# Mutations at a minibinder interface with a Nostoc YCII-related protein

Target, a YCII-related domain-containing protein from Nostoc sphaeroides: MSQLFAVVVATVREYYDYKNAHPEHDLNQLAWFREQYEKGTLLCCGPFFPHDGTGLWVIQAENLEAAQAIVNSSPRVRDGMLADSARVVKWEVHIGRDRFESVNR

Starting minibinder, 82 residues: GQKELIEKVELGLEYYRSEPKSSKDVAKELLKILKKSKNLKEAAEKIKKRAEELIEENGDDPHAVNAAKQFAKLVAKEAAKN

Computed backbone of the complex, before any changes:
């Protein structure tokens, strides 16, 4: 049975220097987001404001281990740009899941 | 490859909505060159030249300058794979 996970992300201190040297990184990350969205494993994602390298990804997976594996497949993790403080946490939605899906369409 | 790079750039233009208008305008102009080029080698050469012109023309706009530099680097890296 699918569950929802909040991925509270933060980038490492080196992120801005890295993305300036590697302009493909954020494009690859966006392509990965789109791919996961089309698969149904990602419901939404985006940075927090003001932009400080933190943000939220909402992932649908069978369990925590599956959610972590999805996160680990991202260019952000593969390129070493996701901070150790990032958390993958089961997220129980009590109200509004149907409106959430409508906004993402 | 060239087609995949075009698709990634187009996706970025669609989804990174809070980027400054001048950055988007630079990226759109350089994307036209990428789309019209015969191959990545030609694209990299043409885009490097045009990006240098845009940097000089927009030298007091750091967003436009950065967009031009990043786009040229992006295409050069992709061309080097082929």
């Amino acid at each position: 049975m699918s569950q929802l996970f909040a991925v509270v992300v933060a980038t490492v201190r080196e992120y801005y220097d890295y993305k300036n040297a590697h302009p493909e990184h954020d494009l690859n990350q966006l392509a990965w987001f789109r791919e996961q969205y089309e698969k149904g494993t990602l419901l939404c994602c985006g940075p927090f404001f003001p932009h400080d390298g933190t943000g939220l990804w909402v992932i649908q997976a069978e369990n925590l281990e599956a959610a972590q594996a999805i996160v680990n497949s991202s260019p952000r993790v593969r390129d070493g740009m996701l901070a150790d403080s990032a958390r993958v946490v089961k997220w129980e939605v009590h109200i509004g899941r149907d409106r959430f899906e409508s906004v993402n369409r | 490859g060239q087609k995949e790079l075009i698709e990634k750039v187009e996706l970025g233009l669609e989804y990174y909505r809070s980027e400054p208008k001048s950055s988007k305008d630079v990226a759109k102009e350089l994307l036209k060159i990428l789309k019209k080029s015969k191959n990545l080698k030609e694209a990299a050469e043409k885009i490097k030249k045009r990006a240098e012109e845009l940097i000089e023309e927009n030298g007091d706009d750091p967003h436009a300058v950065n967009a031009a530099k990043q786009f040229a680097k992006l295409v050069a890296k992709e061309a080097a794979k082929n």

The site comprised a largely helical stretch of the target, K19 to R34, and the loop residue F49. Binder helix 1 faced target N28, L30, A31 and R34, while helix 4 faced N20 to L27. All structures and binding outcomes here were computed, not measured. Each mutant was built from the reference, the best design up to that point.

## 1. Y15V/A80E

Y15 in helix 1 lay against target L30 and hydrogen-bonded to R34, while A80 in helix 4 had no persistent contact. Our calculations indicated that Y15V/A80E favored complex formation, and it became the reference. V15 kept the L30 contact without the hydrogen bond, and E80 stayed clear of the target. A compact hydrophobic group may suffice beside L30, although neither mutation was isolated.

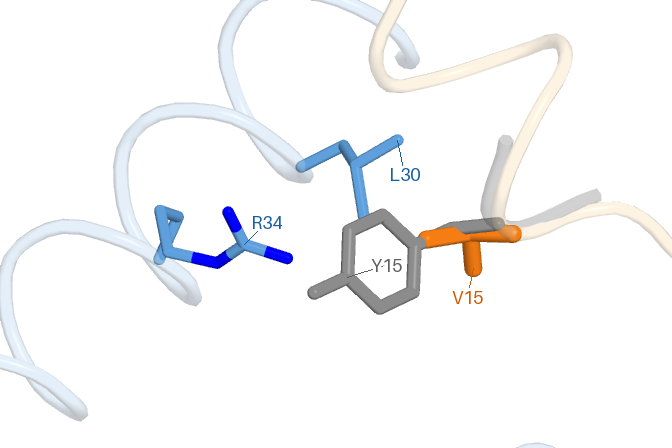
Y15V with target L30 and R34, showing the old side chain in gray, the new in orange and target residues in blue. Here and below, any dashes link polar atoms that lie close in one sampled model; the text follows the consensus of the predictions, so the two can differ.

## 2. L11Y/E14A

In helix 1, L11 packed against target L30 and R34, and E14 grazed R34. Relative to the reference, L11Y/E14A was predicted to bind far worse. No reliable binding geometry emerged. Tyrosine may have crowded the leucine's position, and alanine removed a negative charge near the target arginine.

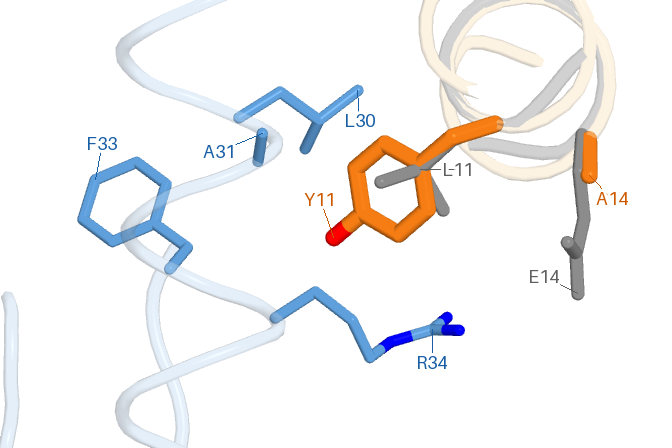
L11Y/E14A overlaid on the reference pose, with target L30, A31, F33 and R34.

## 3. S18D/A64V

The loop residue S18 rested against target F49, whereas A64 in helix 4 made no lasting contact. These mutations left predicted affinity about the same, and the reference was retained. D18 only brushed F49 and V64 remained off the interface, suggesting that close contact with F49 was dispensable here.

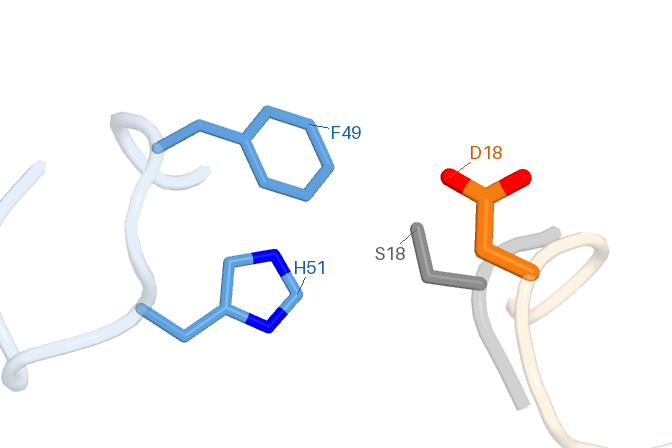
S18D with target F49 and H51.

## 4. L11Y/Q70F

L11 contacted target L30 and R34, while Q70 in helix 4 lay against N20 and hydrogen-bonded to its backbone. The L11Y/Q70F mutant was predicted to be a much weaker binder. Its placement on the target was uncertain. Both mutations added aromatic bulk, and phenylalanine cannot replace glutamine's side-chain hydrogen bonding.

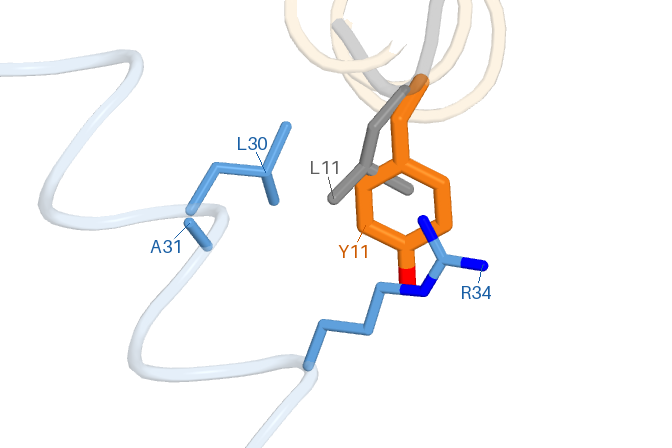
L11Y with target L30, A31 and R34.

## 5. K8I/V15W

K8 in helix 1 hydrogen-bonded to target N28 and touched A31, and V15 met L30. Our calculations indicated that K8I/V15W strongly disfavored complex formation. The mutant had no dependable pose. Isoleucine lacks the amine that reached N28, and tryptophan may have been too large beside L30.

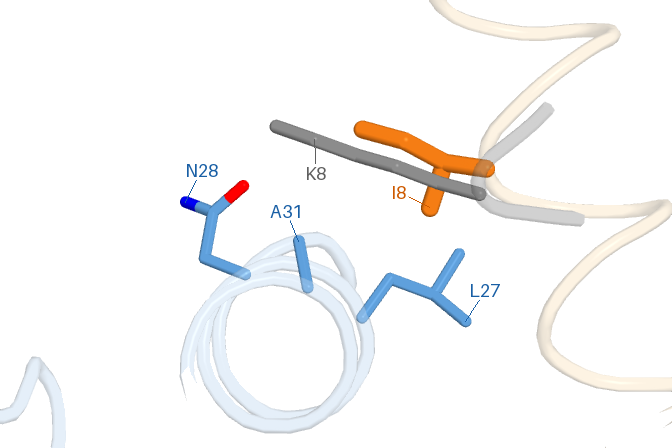
K8I with target L27, N28 and A31.

## 6. G12A/K77N

G12 in helix 1 lightly touched target L30. K77 in helix 4 formed a hydrogen bond with target H22 and a salt bridge with E24. Relative to the reference, G12A/K77N was predicted to bind better, and it was carried forward. A12 skimmed L27 and L30, while N77 made only faint contact with A21, P23 and E24. These contacts did not explain the gain, although alanine's greater helix propensity may have helped.

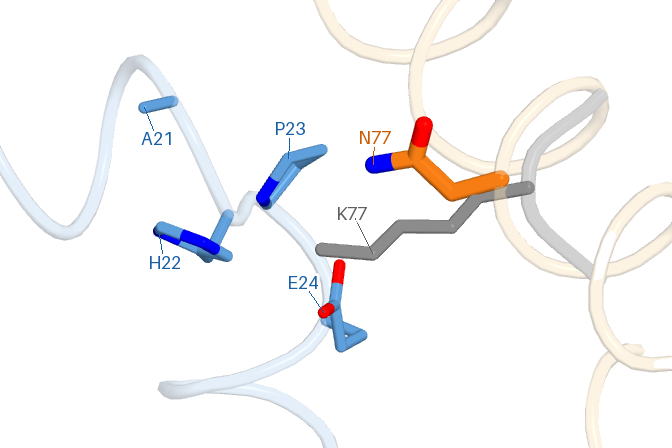
K77N with target A21, H22, P23 and E24.

## 7. K8N/S18D

K8 lay along target L27 and A31 and hydrogen-bonded to N28, while S18 contacted F49. K8N/S18D sharply lowered predicted affinity. No well-defined complex was obtained. Since S18D had been tolerated in mutant 3, K8N was the likelier cause: asparagine is polar but lacks lysine's reach and aliphatic stem.

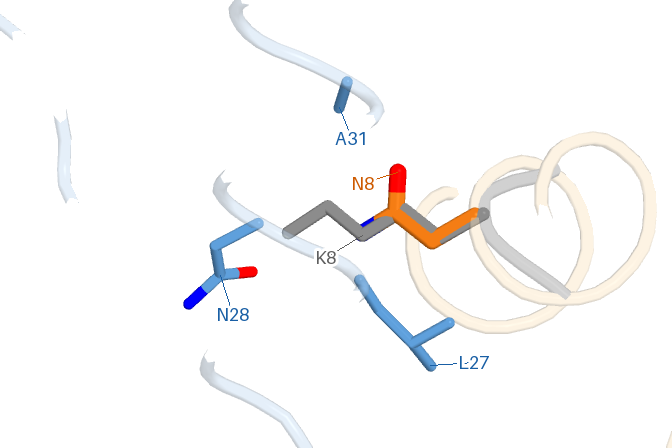
K8N overlaid on the reference pose, with target L27, N28 and A31.

## 8. S18V/Q70E

S18 sat against target F49, and Q70 packed against N20 and bonded to its backbone. The S18V/Q70E mutant was expected to bind much more weakly than the reference. V18 left F49 and grazed target H51, while E70 made only marginal contact with N20 and P23. Charged glutamate cannot donate a hydrogen bond as glutamine does, which may explain part of the loss.

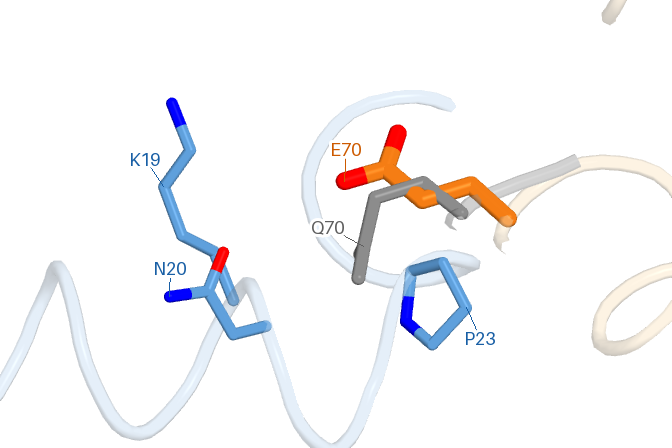
Q70E with target K19, N20 and P23.

## 9. Q70G/K73Y

Q70 and its helix 4 neighbor K73 each hydrogen-bonded to the target N20 backbone, and K73 also lay against P23. Our calculations indicated that Q70G/K73Y heavily disfavored complex formation. Y73 retained the P23 packing, but G70 scarcely reached that proline and neither residue bonded to N20. Loss of this anchor was a plausible cause, and glycine may also have loosened the helix.

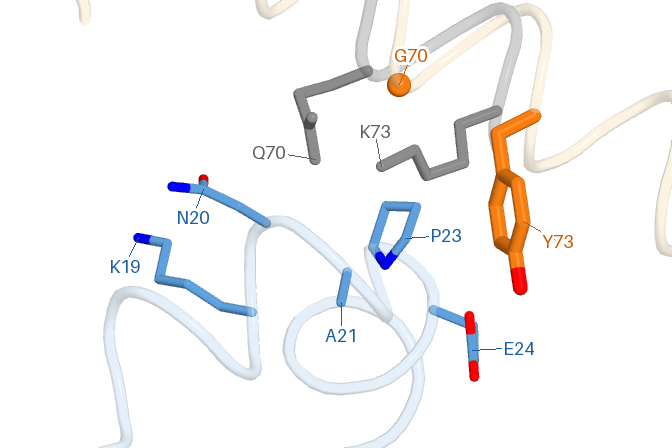
Q70G/K73Y with target K19, N20, A21, P23 and E24.

## 10. V15M/Q70S

V15 contacted target L30, and Q70 engaged N20. Relative to the reference, V15M/Q70S was expected to bind far worse. M15 still packed against L30, but S70 merely brushed P23, and the unchanged K73 also lost its bond to the N20 backbone. Serine was presumably too short to hold this end of the site.

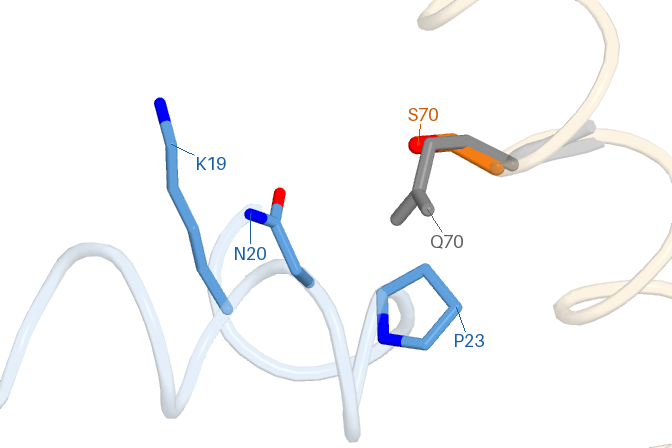
Q70S with target K19, N20 and P23.

## 11. A12L/K73M

A12 lightly contacted target L27 and L30, while K73 bonded to the N20 backbone and lay against P23. A12L/K73M greatly reduced predicted affinity. The binder could not be placed with confidence. Leucine may have overfilled the space at position 12, and methionine removed a hydrogen-bond donor, but their effects could not be separated.

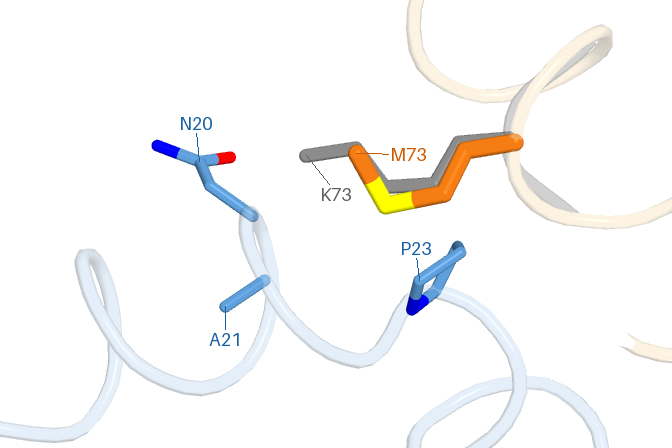
K73M with target N20, A21 and P23.

## 12. L11Y/K73A

L11 rested on target L30 and R34, and K73 spanned N20 and P23. The L11Y/K73A mutant was computed to be much the weaker binder. Y11 kept the leucine's partners, but A73 hardly touched P23. Binder Y16 gained a hydrogen bond to the target D26 backbone, and Q70 still bonded to N20, though no longer to its backbone. Reduced P23 packing may have mattered, although L11Y had also accompanied large losses in mutants 2 and 4.

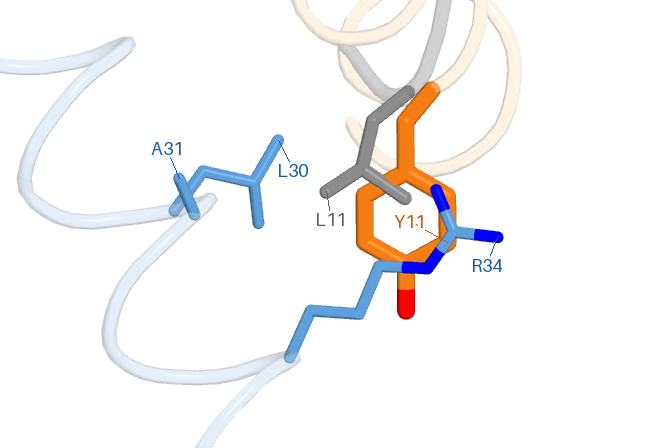
L11Y with target L30, A31 and R34.

## 13. V15L/K73S

V15 packed against target L30, while K73 contacted P23 and the N20 backbone. Our calculations indicated that V15L/K73S strongly disfavored complex formation. L15 and S73 only grazed L30 and P23, respectively, and Q70 no longer lay against N20. Packing thus loosened on both helices, the likely source of the loss.

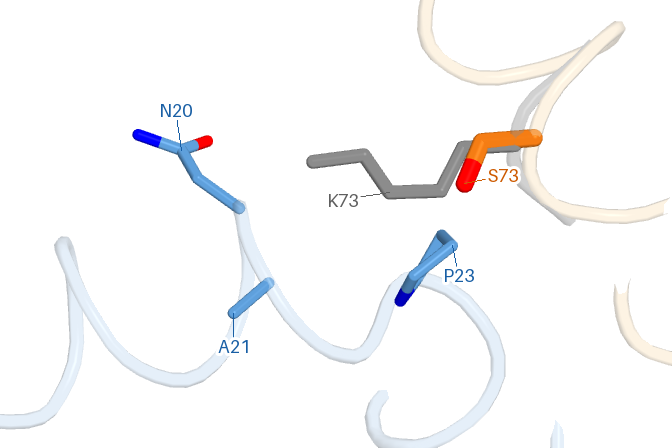
K73S with target N20, A21 and P23.

## 14. V15S/S18D

V15 and S18 lay against target L30 and F49, respectively. Relative to the reference, V15S/S18D was predicted to bind worse. S15 still met L30, whereas D18 had no stable contact. Given the earlier tolerance of S18D, a polar hydroxyl beside the target leucine was the more likely liability.

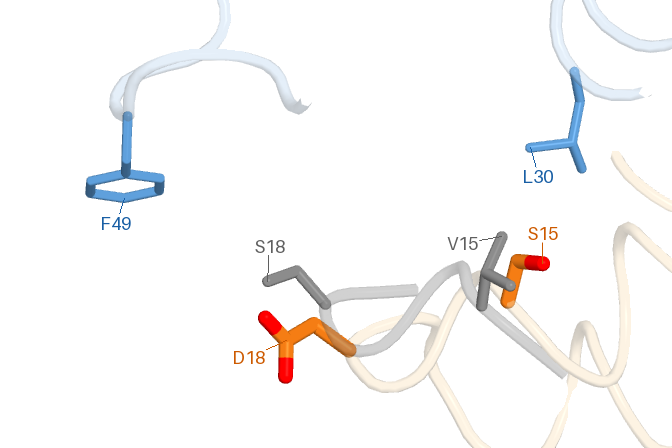
V15S/S18D with target L30 and F49.

## 15. Y16R/K73V

The loop residue Y16 packed against target L30, and K73 touched P23 and bonded to the N20 backbone. Y16R/K73V raised predicted affinity, giving a new reference. R16 lightly contacted target D26 and L27, and V73 preserved the P23 packing. Q70 exchanged its packing and backbone bond for a different hydrogen bond to N20, while N77 gained bonds to E24 and the A21 backbone. Valine may suit the nonpolar proline ring, and arginine may complement the acidic D26, but neither was tested alone.

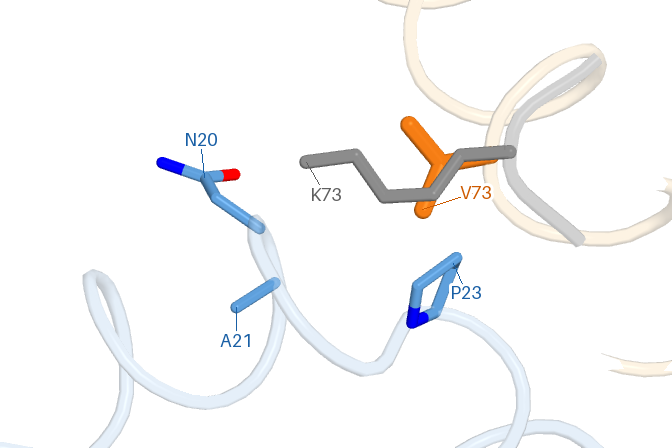
K73V with target N20, A21 and P23.

## 16. L74I/N77K

L74 in helix 4 contacted target P23, E24 and L27, while N77 hydrogen-bonded to E24 and the A21 backbone. The L74I/N77K mutant was predicted to be the weaker binder and was not kept. K77 retained the A21 bond and formed a salt bridge with E24, but I74 lost its E24 packing. The salt bridge apparently brought no compensating advantage, and isoleucine's branching may have fitted less well.

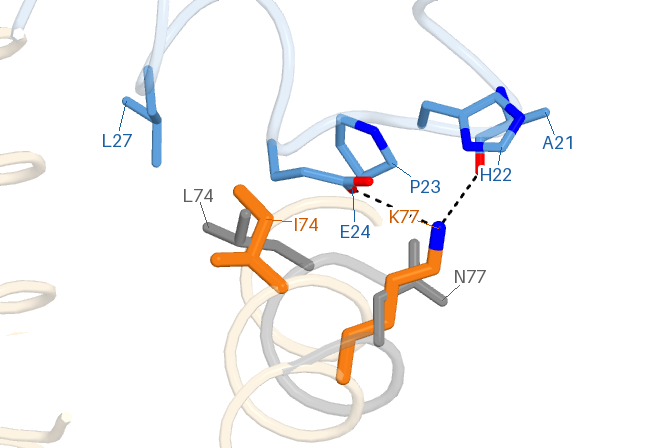
L74I/N77K with target A21, H22, P23, E24 and L27.

## Best design and target preferences

Mutant 15 was the best design overall, carrying G12A/Y15V/Y16R/K73V/K77N/A80E. It had a confidently modelled interface and was predicted to bind far better than the starting design.

Final sequence: GQKELIEKVELALEVRRSEPKSSKDVAKELLKILKKSKNLKEAAEKIKKRAEELIEENGDDPHAVNAAKQFAVLVANEAEKN

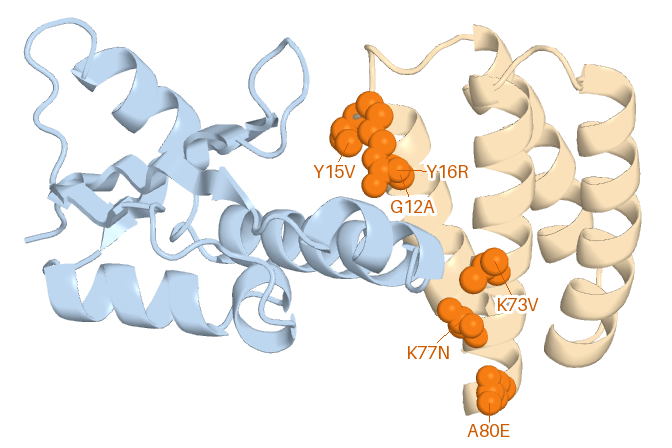
The final complex, with the target in pale blue, the binder in pale orange and side chains differing from the start as orange spheres.

Because mutations came in pairs, preferences at single positions remained inferences. On binder helix 1, the predictions favored a long donor, K8, reaching target N28 across L27 and A31. They also favored aliphatic L11 against L30 and R34, a small A12, and compact V15 against L30. On helix 4, they favored the Q70 amide bonding to target N20, V73 against P23, L74 across P23, E24 and L27, and neutral N77 bonding to A21 and E24. The contact between binder S18 and target F49 appeared secondary.

The predictions argued against replacing K8 or Q70, introducing tyrosine at position 11, enlarging A12, or shrinking position 73 to alanine or serine. Serine and the larger residues tried in place of V15 also accompanied losses. Overall, they favored closely fitting aliphatic groups around target P23, L27 and L30, bordered by polar side chains long enough to reach N20 and N28.